The target is the bacterial protein Lmo2827.

Target sequence: MRGYYDEISFDVNTTAKKMHLFLLRSIASYDVTPEQWSVLEGIEANEPISQKEIALWTKKDTPTVNRIVDVLLRKELIVREISTEDRRISLLSLTEKGRKETNELRDIVEVSCEKMFAGVERADLEQFTAILKNISTNIE

Starting minibinder sequence: SVEELAKKTLELAKEVGGRNAWFIAENAEIILEEYRLNGDDPEEVIRELEKLFRELERLKAAQ

In silico complex, binder last:
């Protein structure tokens, strides 16, 4: 029999994977994953931005970001250009296709996230967010 | 193939049942639905799915 805290931890991890699948299926028509969407959103908010800086912004490790950037470049959703200020640095920006798809994806993601939390009151969500921050601090 | 192994893994998870098996099934579903979008090597994906399948077999044997 699983202990009280172990049971809660298992439920959180299981629910997080269900949320990931729900988002993945909600945005399937755009052929991007939720992680690729996260990088697109970060580039839109901060463009032009280096791969190192987008890794920090998205809180993803460098190999993961490099892989996602390569996929997004192949899909022609972003471009990479050498910085005029430091030719050792490459900067990322959205293409016109990338900007259009990012805007459409945002609307879908917003609706999908609202569905995830349907029936949960705002005060409970605020407390839930505080609990998540407390847990995160405890395991740093 | 990735699709065939993923389906076998999901079927075994349904047979085993329980929260541990359902967690493994969710991982397999994510792998199946994302691997082409990520550009993952199918051979590496198959090896990952085989690990999940073997874990389900261990859960079944423990029942």
């Amino acid at each position: 029999m699983r202990g009280y805290y172990d049971e809660i931890s298992f439920d959180v991890n299981t629910t997080a994977k269900k949320m990931h699948l729900f988002l993945l299926r909600s945005i399937a028509s755009y052929d991007v994953t939720p992680e690729q969407w996260s990088v697109l959103e970060g580039i839109e908010a901060n463009e032009p931005i280096s791969q190192k800086e987008i890794a920090l912004w998205t809180k993803k490790d460098t190999p993961t970001v490099n892989r996602i950037v390569d996929v997004l470049l192949r899909k022609e959703l972003i471009v990479r250009e050498i910085s005029t200020e430091d030719r050792r640095i490459s900067l990322l920006s959205l293409t016109e296709k990338g900007r259009k798809e990012t805007n459409e994806l945002r609307d879908i993601v917003e609706v999908s996230c609202e569905k995830m939390f349907a029936g949960v009151e705002r005060a409970d969500l605020e407390q839930f967010t505080a609990i998540l921050k407390n847990i995160s601090t405890n395991i740093e | 193939s990735v699709e065939e192994l993923a389906k076998k893994t999901l079927e075994l998870a349904k047979e085993v049942g329980g929260r541990n098996a359902w967690f493994i099934a969710e991982n397999a579903e994510i792998i199946l639905e994302e691997y082409r979008l990520n550009g993952d090597d199918p051979e590496e994906v198959i090896r990952e799915l085989e690990k999940l399948f073997r874990e389900l077999e261990r859960l079944k044997a423990a029942q």

All structures and binding outcomes here are computed predictions, not measurements.

## Mutant 1: A62S

A62S is predicted to be harmless but brings no gain, so the starting design remains the parent, the design on which the next replacement is made. Position 62 lies in the binder's third helix, where neither alanine nor serine stays in contact with the target.

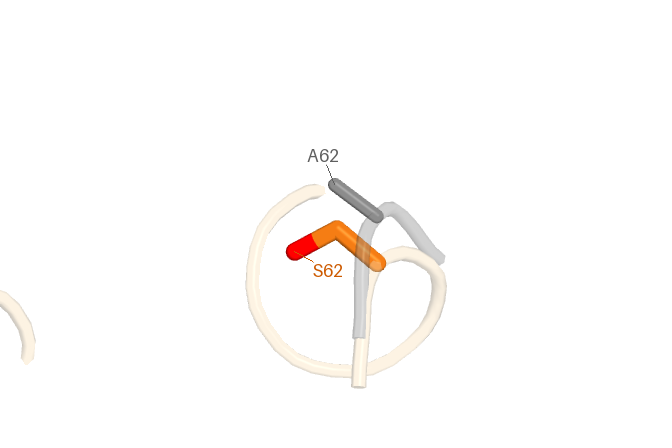
A62S, with the old side chain in gray and the new one in orange; target residues, blue in close-ups, are too distant to appear here. Here and below, any dashes link polar atoms that lie close in one sampled model; the discussion ignores those that don't recur across predictions.

## Mutant 2: E34W

E34W scores far below the parent and is dropped. Glu34, on the binder's second helix, hydrogen-bonds to target His20 and lies against His20, Leu24 and Thr33. With tryptophan, the binder cannot be placed reliably on the target. The large ring probably fits poorly here, and it cannot accept a hydrogen bond as the carboxylate can.

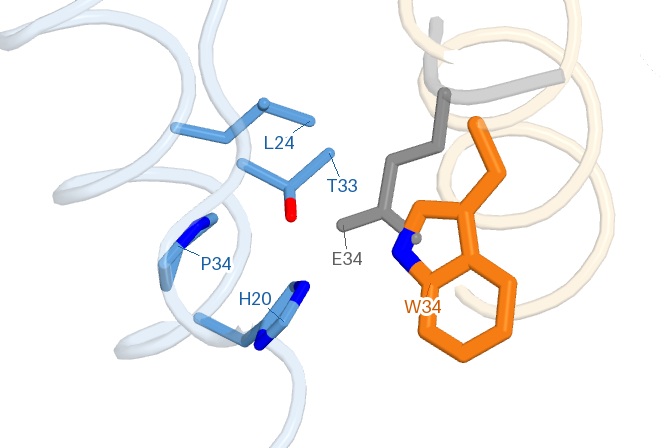
E34W laid onto the parent's pose, with target His20, Leu24, Thr33 and Pro34.

## Mutant 3: L37Y

L37Y is expected to hurt binding badly and is not kept. Leu37, late in the binder's second helix, rests on target Asp31 and Thr33 and makes a backbone hydrogen bond with Gln36. The mutant has no dependable bound structure, so it is only an inference that tyrosine is too long and rigid for this spot.

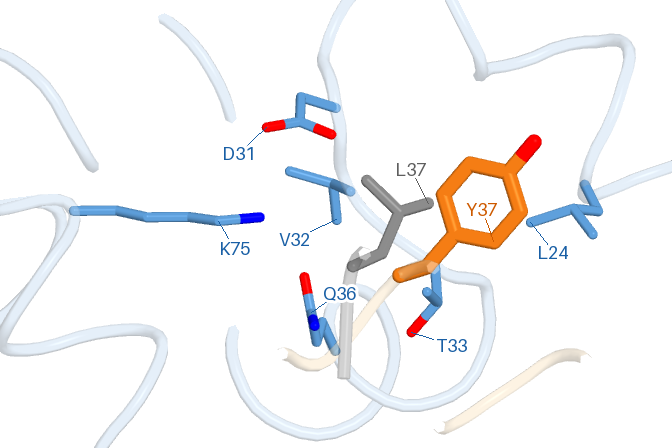
L37Y among target Leu24, Asp31, Val32, Thr33, Gln36 and Lys75.

## Mutant 4: L37H

By the score, L37H is far inferior to the parent, and leucine stays. Again the binder's position on the target is uncertain. Histidine is smaller than tyrosine, which suggests that shape matters as well as size: a flat, polar ring may be a poor substitute for leucine against target Asp31 and Thr33.

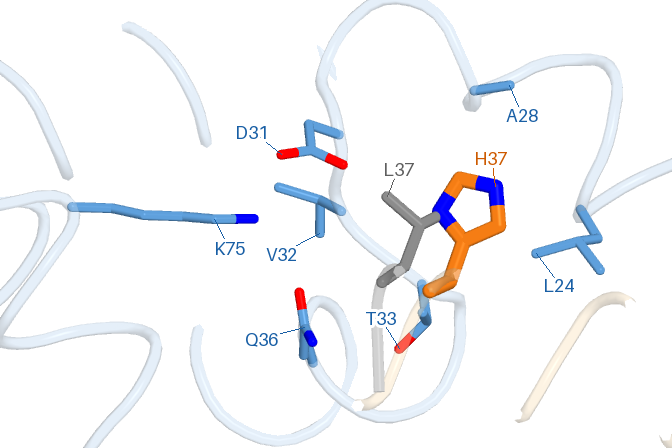
L37H with nearby target residues, including Leu24, Ala28, Asp31, Thr33 and Gln36.

## Mutant 5: E26L

E26L is predicted to boost binding greatly, and this mutant becomes the parent. Glu26, in the binder's second helix, lies against target Lys17 and Lys18 without forming a salt bridge to either. Leucine packs against Lys18. A lysine has a long hydrocarbon stem beneath its charged tip, and leucine probably covers that stem without the cost of stripping water from an unpaired carboxylate.

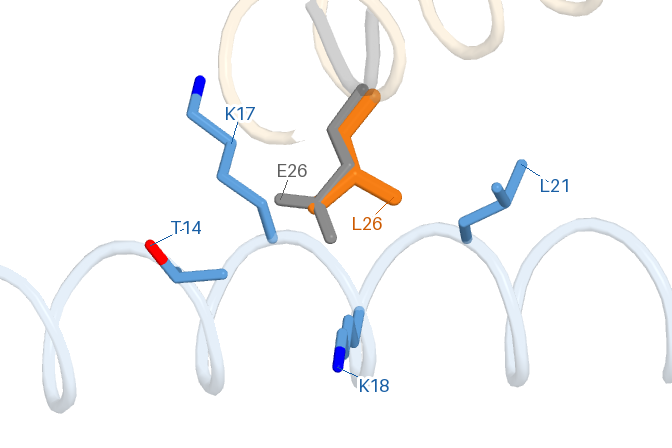
E26L beside target Thr14, Lys17, Lys18 and Leu21.

## Mutant 6: L37I

L37I scores below the new parent and is set aside. Isoleucine still meets target Asp31 and Thr33 and adds Leu24 and Val32, but the backbone hydrogen bond with Gln36 is gone. Branching close to the main chain may shift the end of the helix, at a cost that the wider packing does not repay.

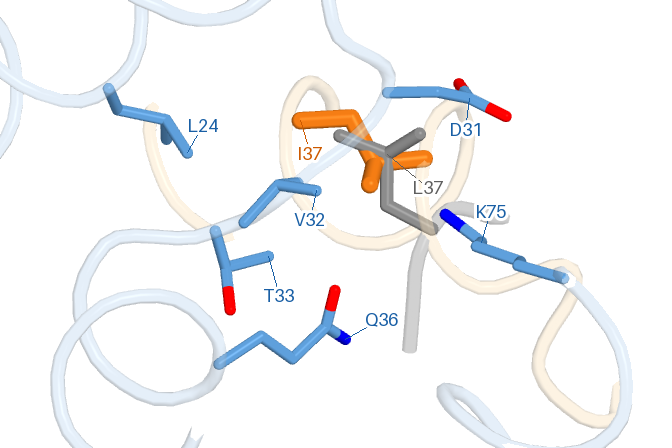
L37I with target Leu24, Asp31, Val32, Thr33, Gln36 and Lys75.

## Mutant 7: E34M

E34M is predicted to diminish binding sharply, so the parent stands. Methionine preserves the packing against target His20, Leu24 and Thr33 but loses the hydrogen bond to His20. Elsewhere, binder Asn20 loses its hydrogen bond to target Arg2, and binder Ile30 parts from target His20. Filling the space at position 34 appears insufficient without the polar bond.

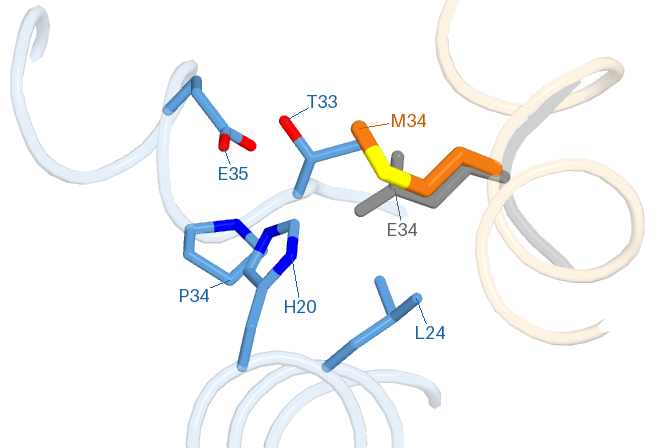
E34M near target His20, Leu24, Thr33, Pro34 and Glu35.

## Mutant 8: W22E

W22E is superior to the parent by the score and is carried forward alongside E26L. Trp22, early in the binder's second helix, makes no lasting contact with the target, whereas glutamate forms a salt bridge with target Lys18. The replacements plausibly complement each other, with binder Leu26 covering the lysine's stem and Glu22 pairing with its charge.

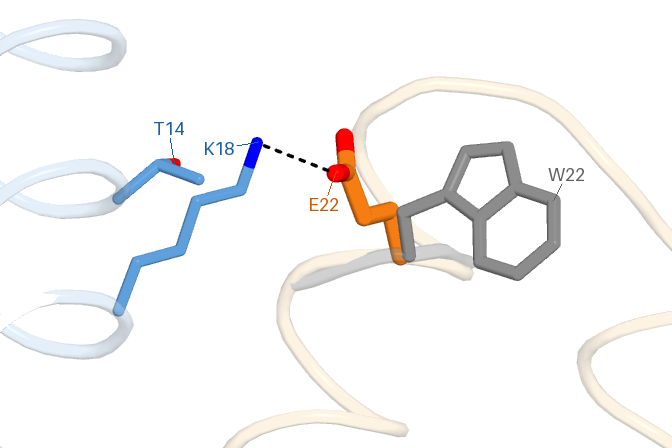
W22E next to target Thr14 and Lys18.

## Mutant 9: N38Q

N38Q is predicted to be harmful and is not adopted. Asn38, at the end of the binder's second helix, hydrogen-bonds to target Gln36. Glutamine, a methylene longer, settles against target Thr33 instead, and binder Leu37 also loses its backbone bond with Gln36.

Binder Glu34 leaves Thr33 and sits near the like charge of target Glu35, while binder Glu33 stops packing against target Arg25. The extra length seems to unsettle this whole end of the interface.

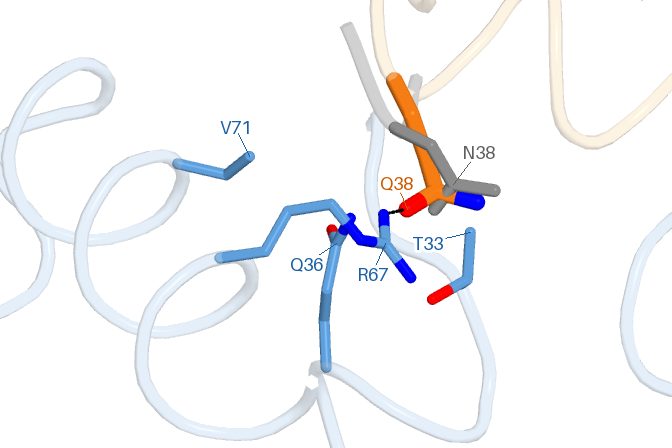
N38Q with target Thr33, Gln36, Arg67 and Val71.

## Mutant 10: L26P

With L26P the design scores far below the parent, which keeps its leucine. In the current parent, Leu26 lies against both target Lys17 and Lys18. Proline reaches only Lys17, although binder Glu22 gains packing against Lys18. These modest changes hardly explain so large a drop. Proline lacks the backbone NH that a helix needs, so strain in the binding helix is the likelier cause.

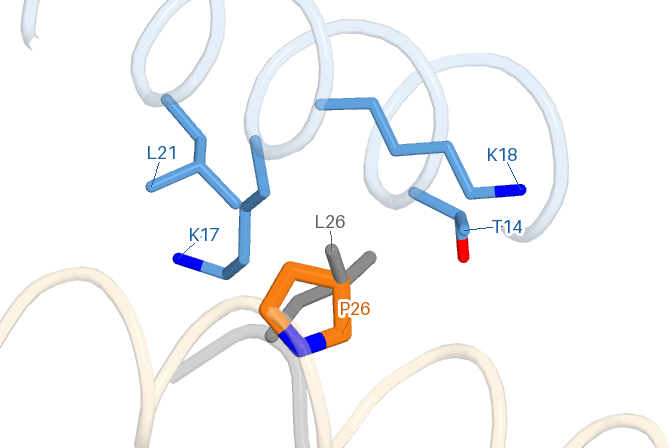
L26P beside target Thr14, Lys17, Lys18 and Leu21.

## Mutant 11: E34D

E34D is expected to hurt severely and is discarded. Aspartate keeps the charge, but it makes no hydrogen bond to target His20 and only grazes Leu24 and Thr33. Binder Glu33 shifts its packing from target Arg25 to Leu24, and binder Leu37 loses its backbone bond with target Gln36. Taken with E34M, this suggests that position 34 needs both glutamate's reach and its hydrogen-bonding tip.

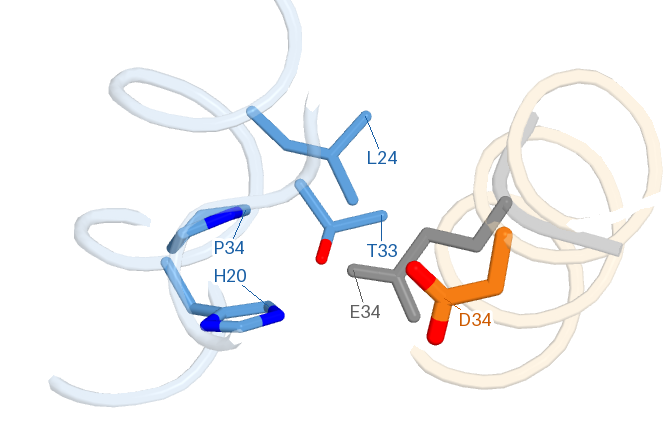
E34D near target His20, Leu24, Thr33 and Pro34.

## Mutant 12: N27E

N27E scores about level with the parent, which is retained. Asn27, midway along the binder's second helix, both packs against target Lys17 and hydrogen-bonds to it. Glutamate keeps only the packing and forms no salt bridge. Either the hydrogen bond contributes little, or general attraction between the opposite charges makes up for it.

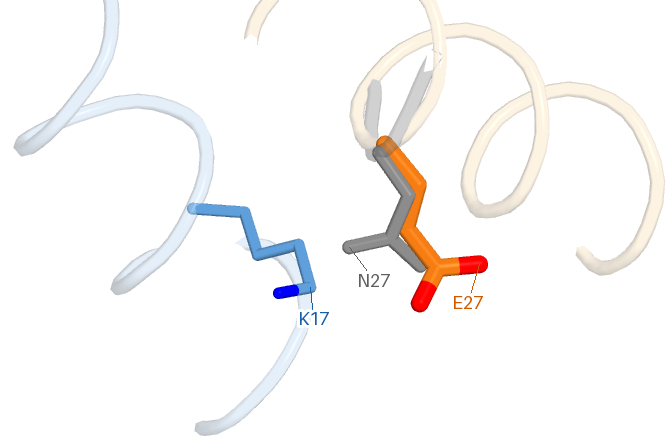
N27E next to target Lys17.

## Mutant 13: L37F

L37F is predicted to be very harmful and goes no further. Phenylalanine keeps target Thr33 and reaches Leu24, Ile27, Ala28 and Pro34, but gives up Asp31 and the backbone bond with Gln36. Binder Glu34 also loses its packing against Thr33. Since this nonpolar ring fares poorly just as tyrosine and histidine do, ring shape is a more likely problem than polarity.

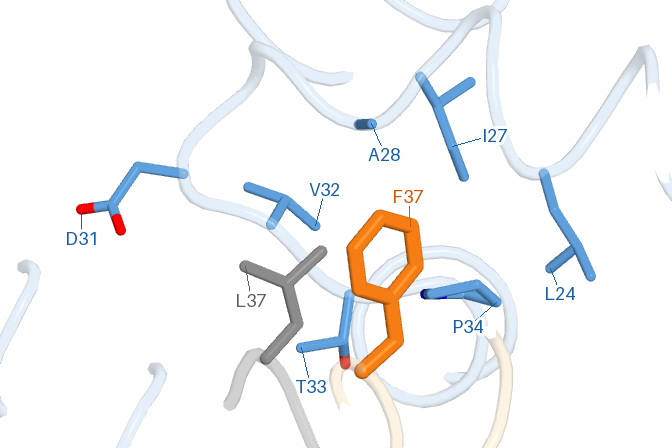
L37F among target Leu24, Ile27, Ala28, Asp31, Val32, Thr33 and Pro34.

## Mutant 14: L37I

L37I, now made on the parent that carries W22E, is again inferior by the score and is left out. Isoleucine touches target Asp31, Val32 and Thr33 but lacks leucine's backbone bond with Gln36. Binder Glu34 loses Thr33 and lies close to the negative target Glu35, and binder Glu33 no longer packs against target Arg25. The Gln36 bond is lost in both backgrounds, making it a plausible common cause.

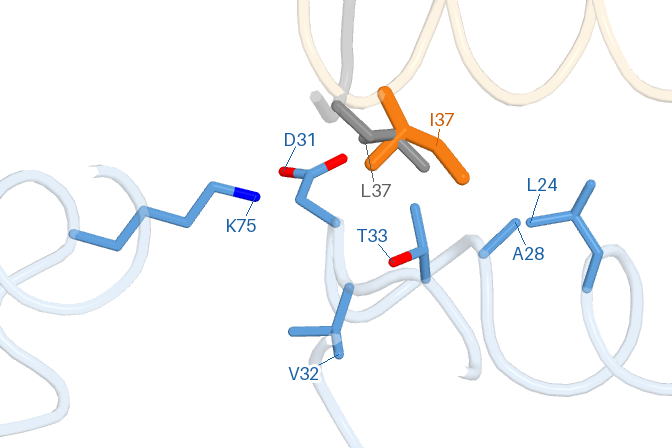
L37I with target Leu24, Ala28, Asp31, Val32, Thr33 and Lys75.

## Mutant 15: E22L

E22L is predicted to diminish binding, so glutamate stays. The salt bridge to target Lys18 disappears, and leucine merely brushes Thr14 and Lys18. The side chain that suits binder position 26 apparently finds little to cover one helical turn earlier.

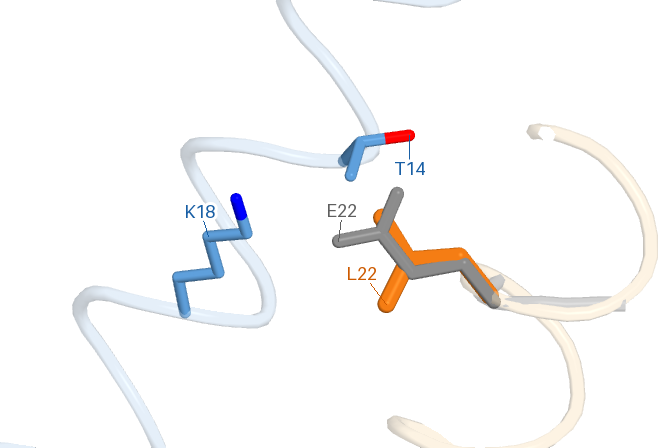
E22L next to target Thr14 and Lys18.

## Mutant 16: N27Y

The N27Y mutant scores below the parent and is dropped. Tyrosine lies against target Lys17 without asparagine's hydrogen bond, while binder Glu34 gains packing against target His20. N27E loses the same bond at no evident cost, so that loss alone is an incomplete explanation. Tyrosine may be too bulky, or may lack a compensating negative charge.

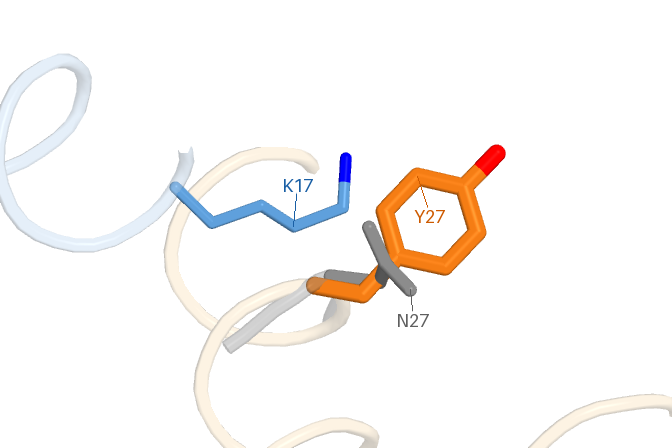
N27Y beside target Lys17.

## Mutant 17: E22M

E22M is expected to hurt, and the parent is unchanged. Methionine makes only glancing contact with target Lys18 in place of the salt bridge, and binder Glu33 moves its packing from target Arg25 to Leu24. Tryptophan, leucine and methionine all trail glutamate at position 22, which points to charge pairing as the useful feature.

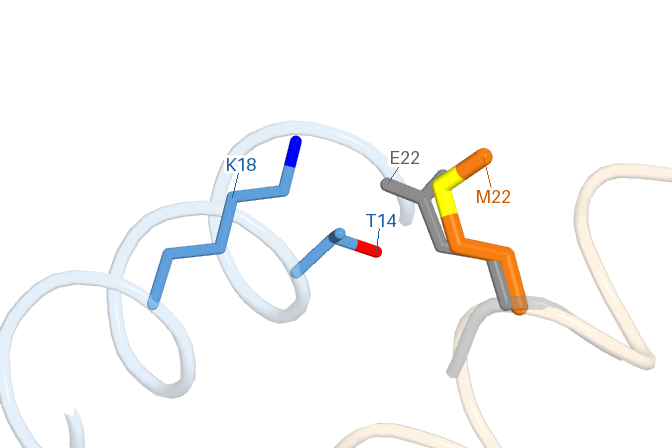
E22M with target Thr14 and Lys18.

## Mutant 18: N20Y

N20Y is predicted to be neutral and is not carried forward. Asn20, near the start of the binder's second helix, hydrogen-bonds to target Arg2, whereas tyrosine leans on target Phe10. A polar contact seems to be exchanged for an aromatic one of similar worth.

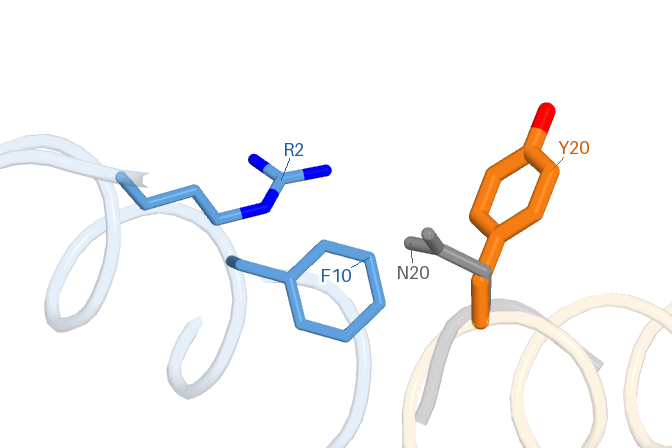
N20Y near target Arg2 and Phe10.

## Mutant 19: N38V

By the score, N38V is far inferior to the parent, and asparagine remains. Valine's side chain cannot hydrogen-bond to target Gln36 and only skims it and Thr33. Binder Leu37 loses Thr33 and its backbone bond with Gln36, meeting target Leu24 and Ala28 instead, while binder Glu33 trades packing against Arg25 for Leu24. As with glutamine, removing asparagine appears to unseat the end of the helix.

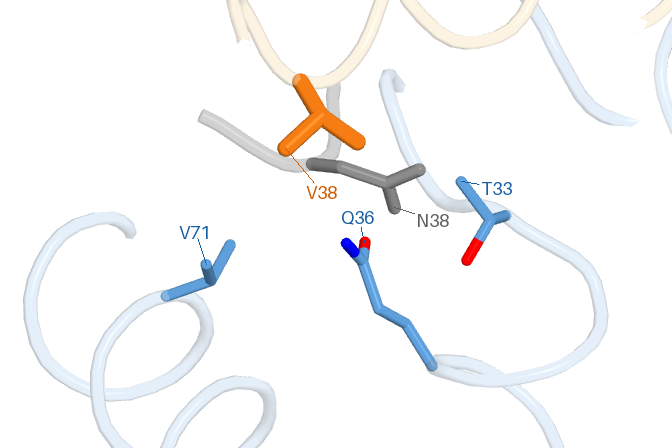
N38V with target Thr33, Gln36 and Val71.

## The resulting design

The best design of the series carries W22E and E26L. It scores far above the starting design, and its interface is predicted with confidence.

Final sequence: SVEELAKKTLELAKEVGGRNAEFIALNAEIILEEYRLNGDDPEEVIRELEKLFRELERLKAAQ

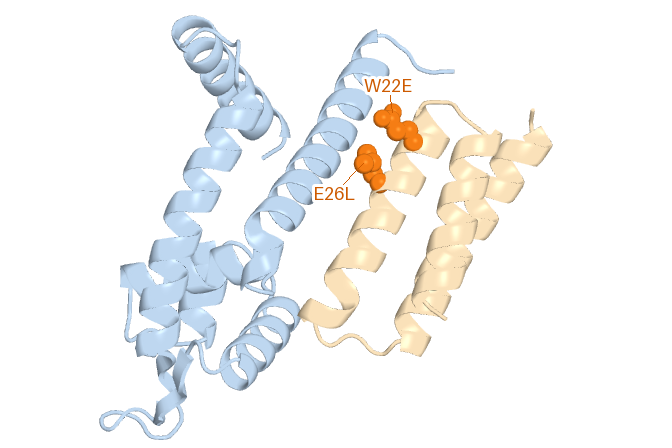
The final complex, with the target in pale blue, the binder in pale orange and the W22E and E26L side chains as orange spheres.

## What this target wants from a binder

The predictions favor a binding helix that pairs acidic side chains with the target's basic residues and sets nonpolar ones against the lysine stems. Binder position 22 does best with glutamate, bridging to target Lys18, and position 26 with leucine, lying against Lys17 and Lys18.

At the far end of the helix, the predictions call for an exact fit: binder Glu34 to reach target His20, Leu37 to sit on the target loop at Asp31 and Thr33, and Asn38 to hydrogen-bond to target Gln36. Binder positions 20 and 62 tolerate the replacements tried, and position 27 accepts asparagine or glutamate.

The modelled interface also includes salt bridges from binder Arg19 to target Glu7 and Asp11, and from binder Glu29 and Glu33 to target Arg25. Binder Phe23 and Ile30 pack along the target helix between Phe10 and Leu21. These binder positions are not varied, so their importance is inferred from contacts alone.

The predictions disfavor nonpolar side chains at binder position 22, proline at 26 and tyrosine at 27. They also weigh against a shorter or nonpolar residue at 34, rings or isoleucine at 37, and glutamine or valine at 38. Touching more of the target is not expected to help when it costs the hydrogen bonding to Gln36.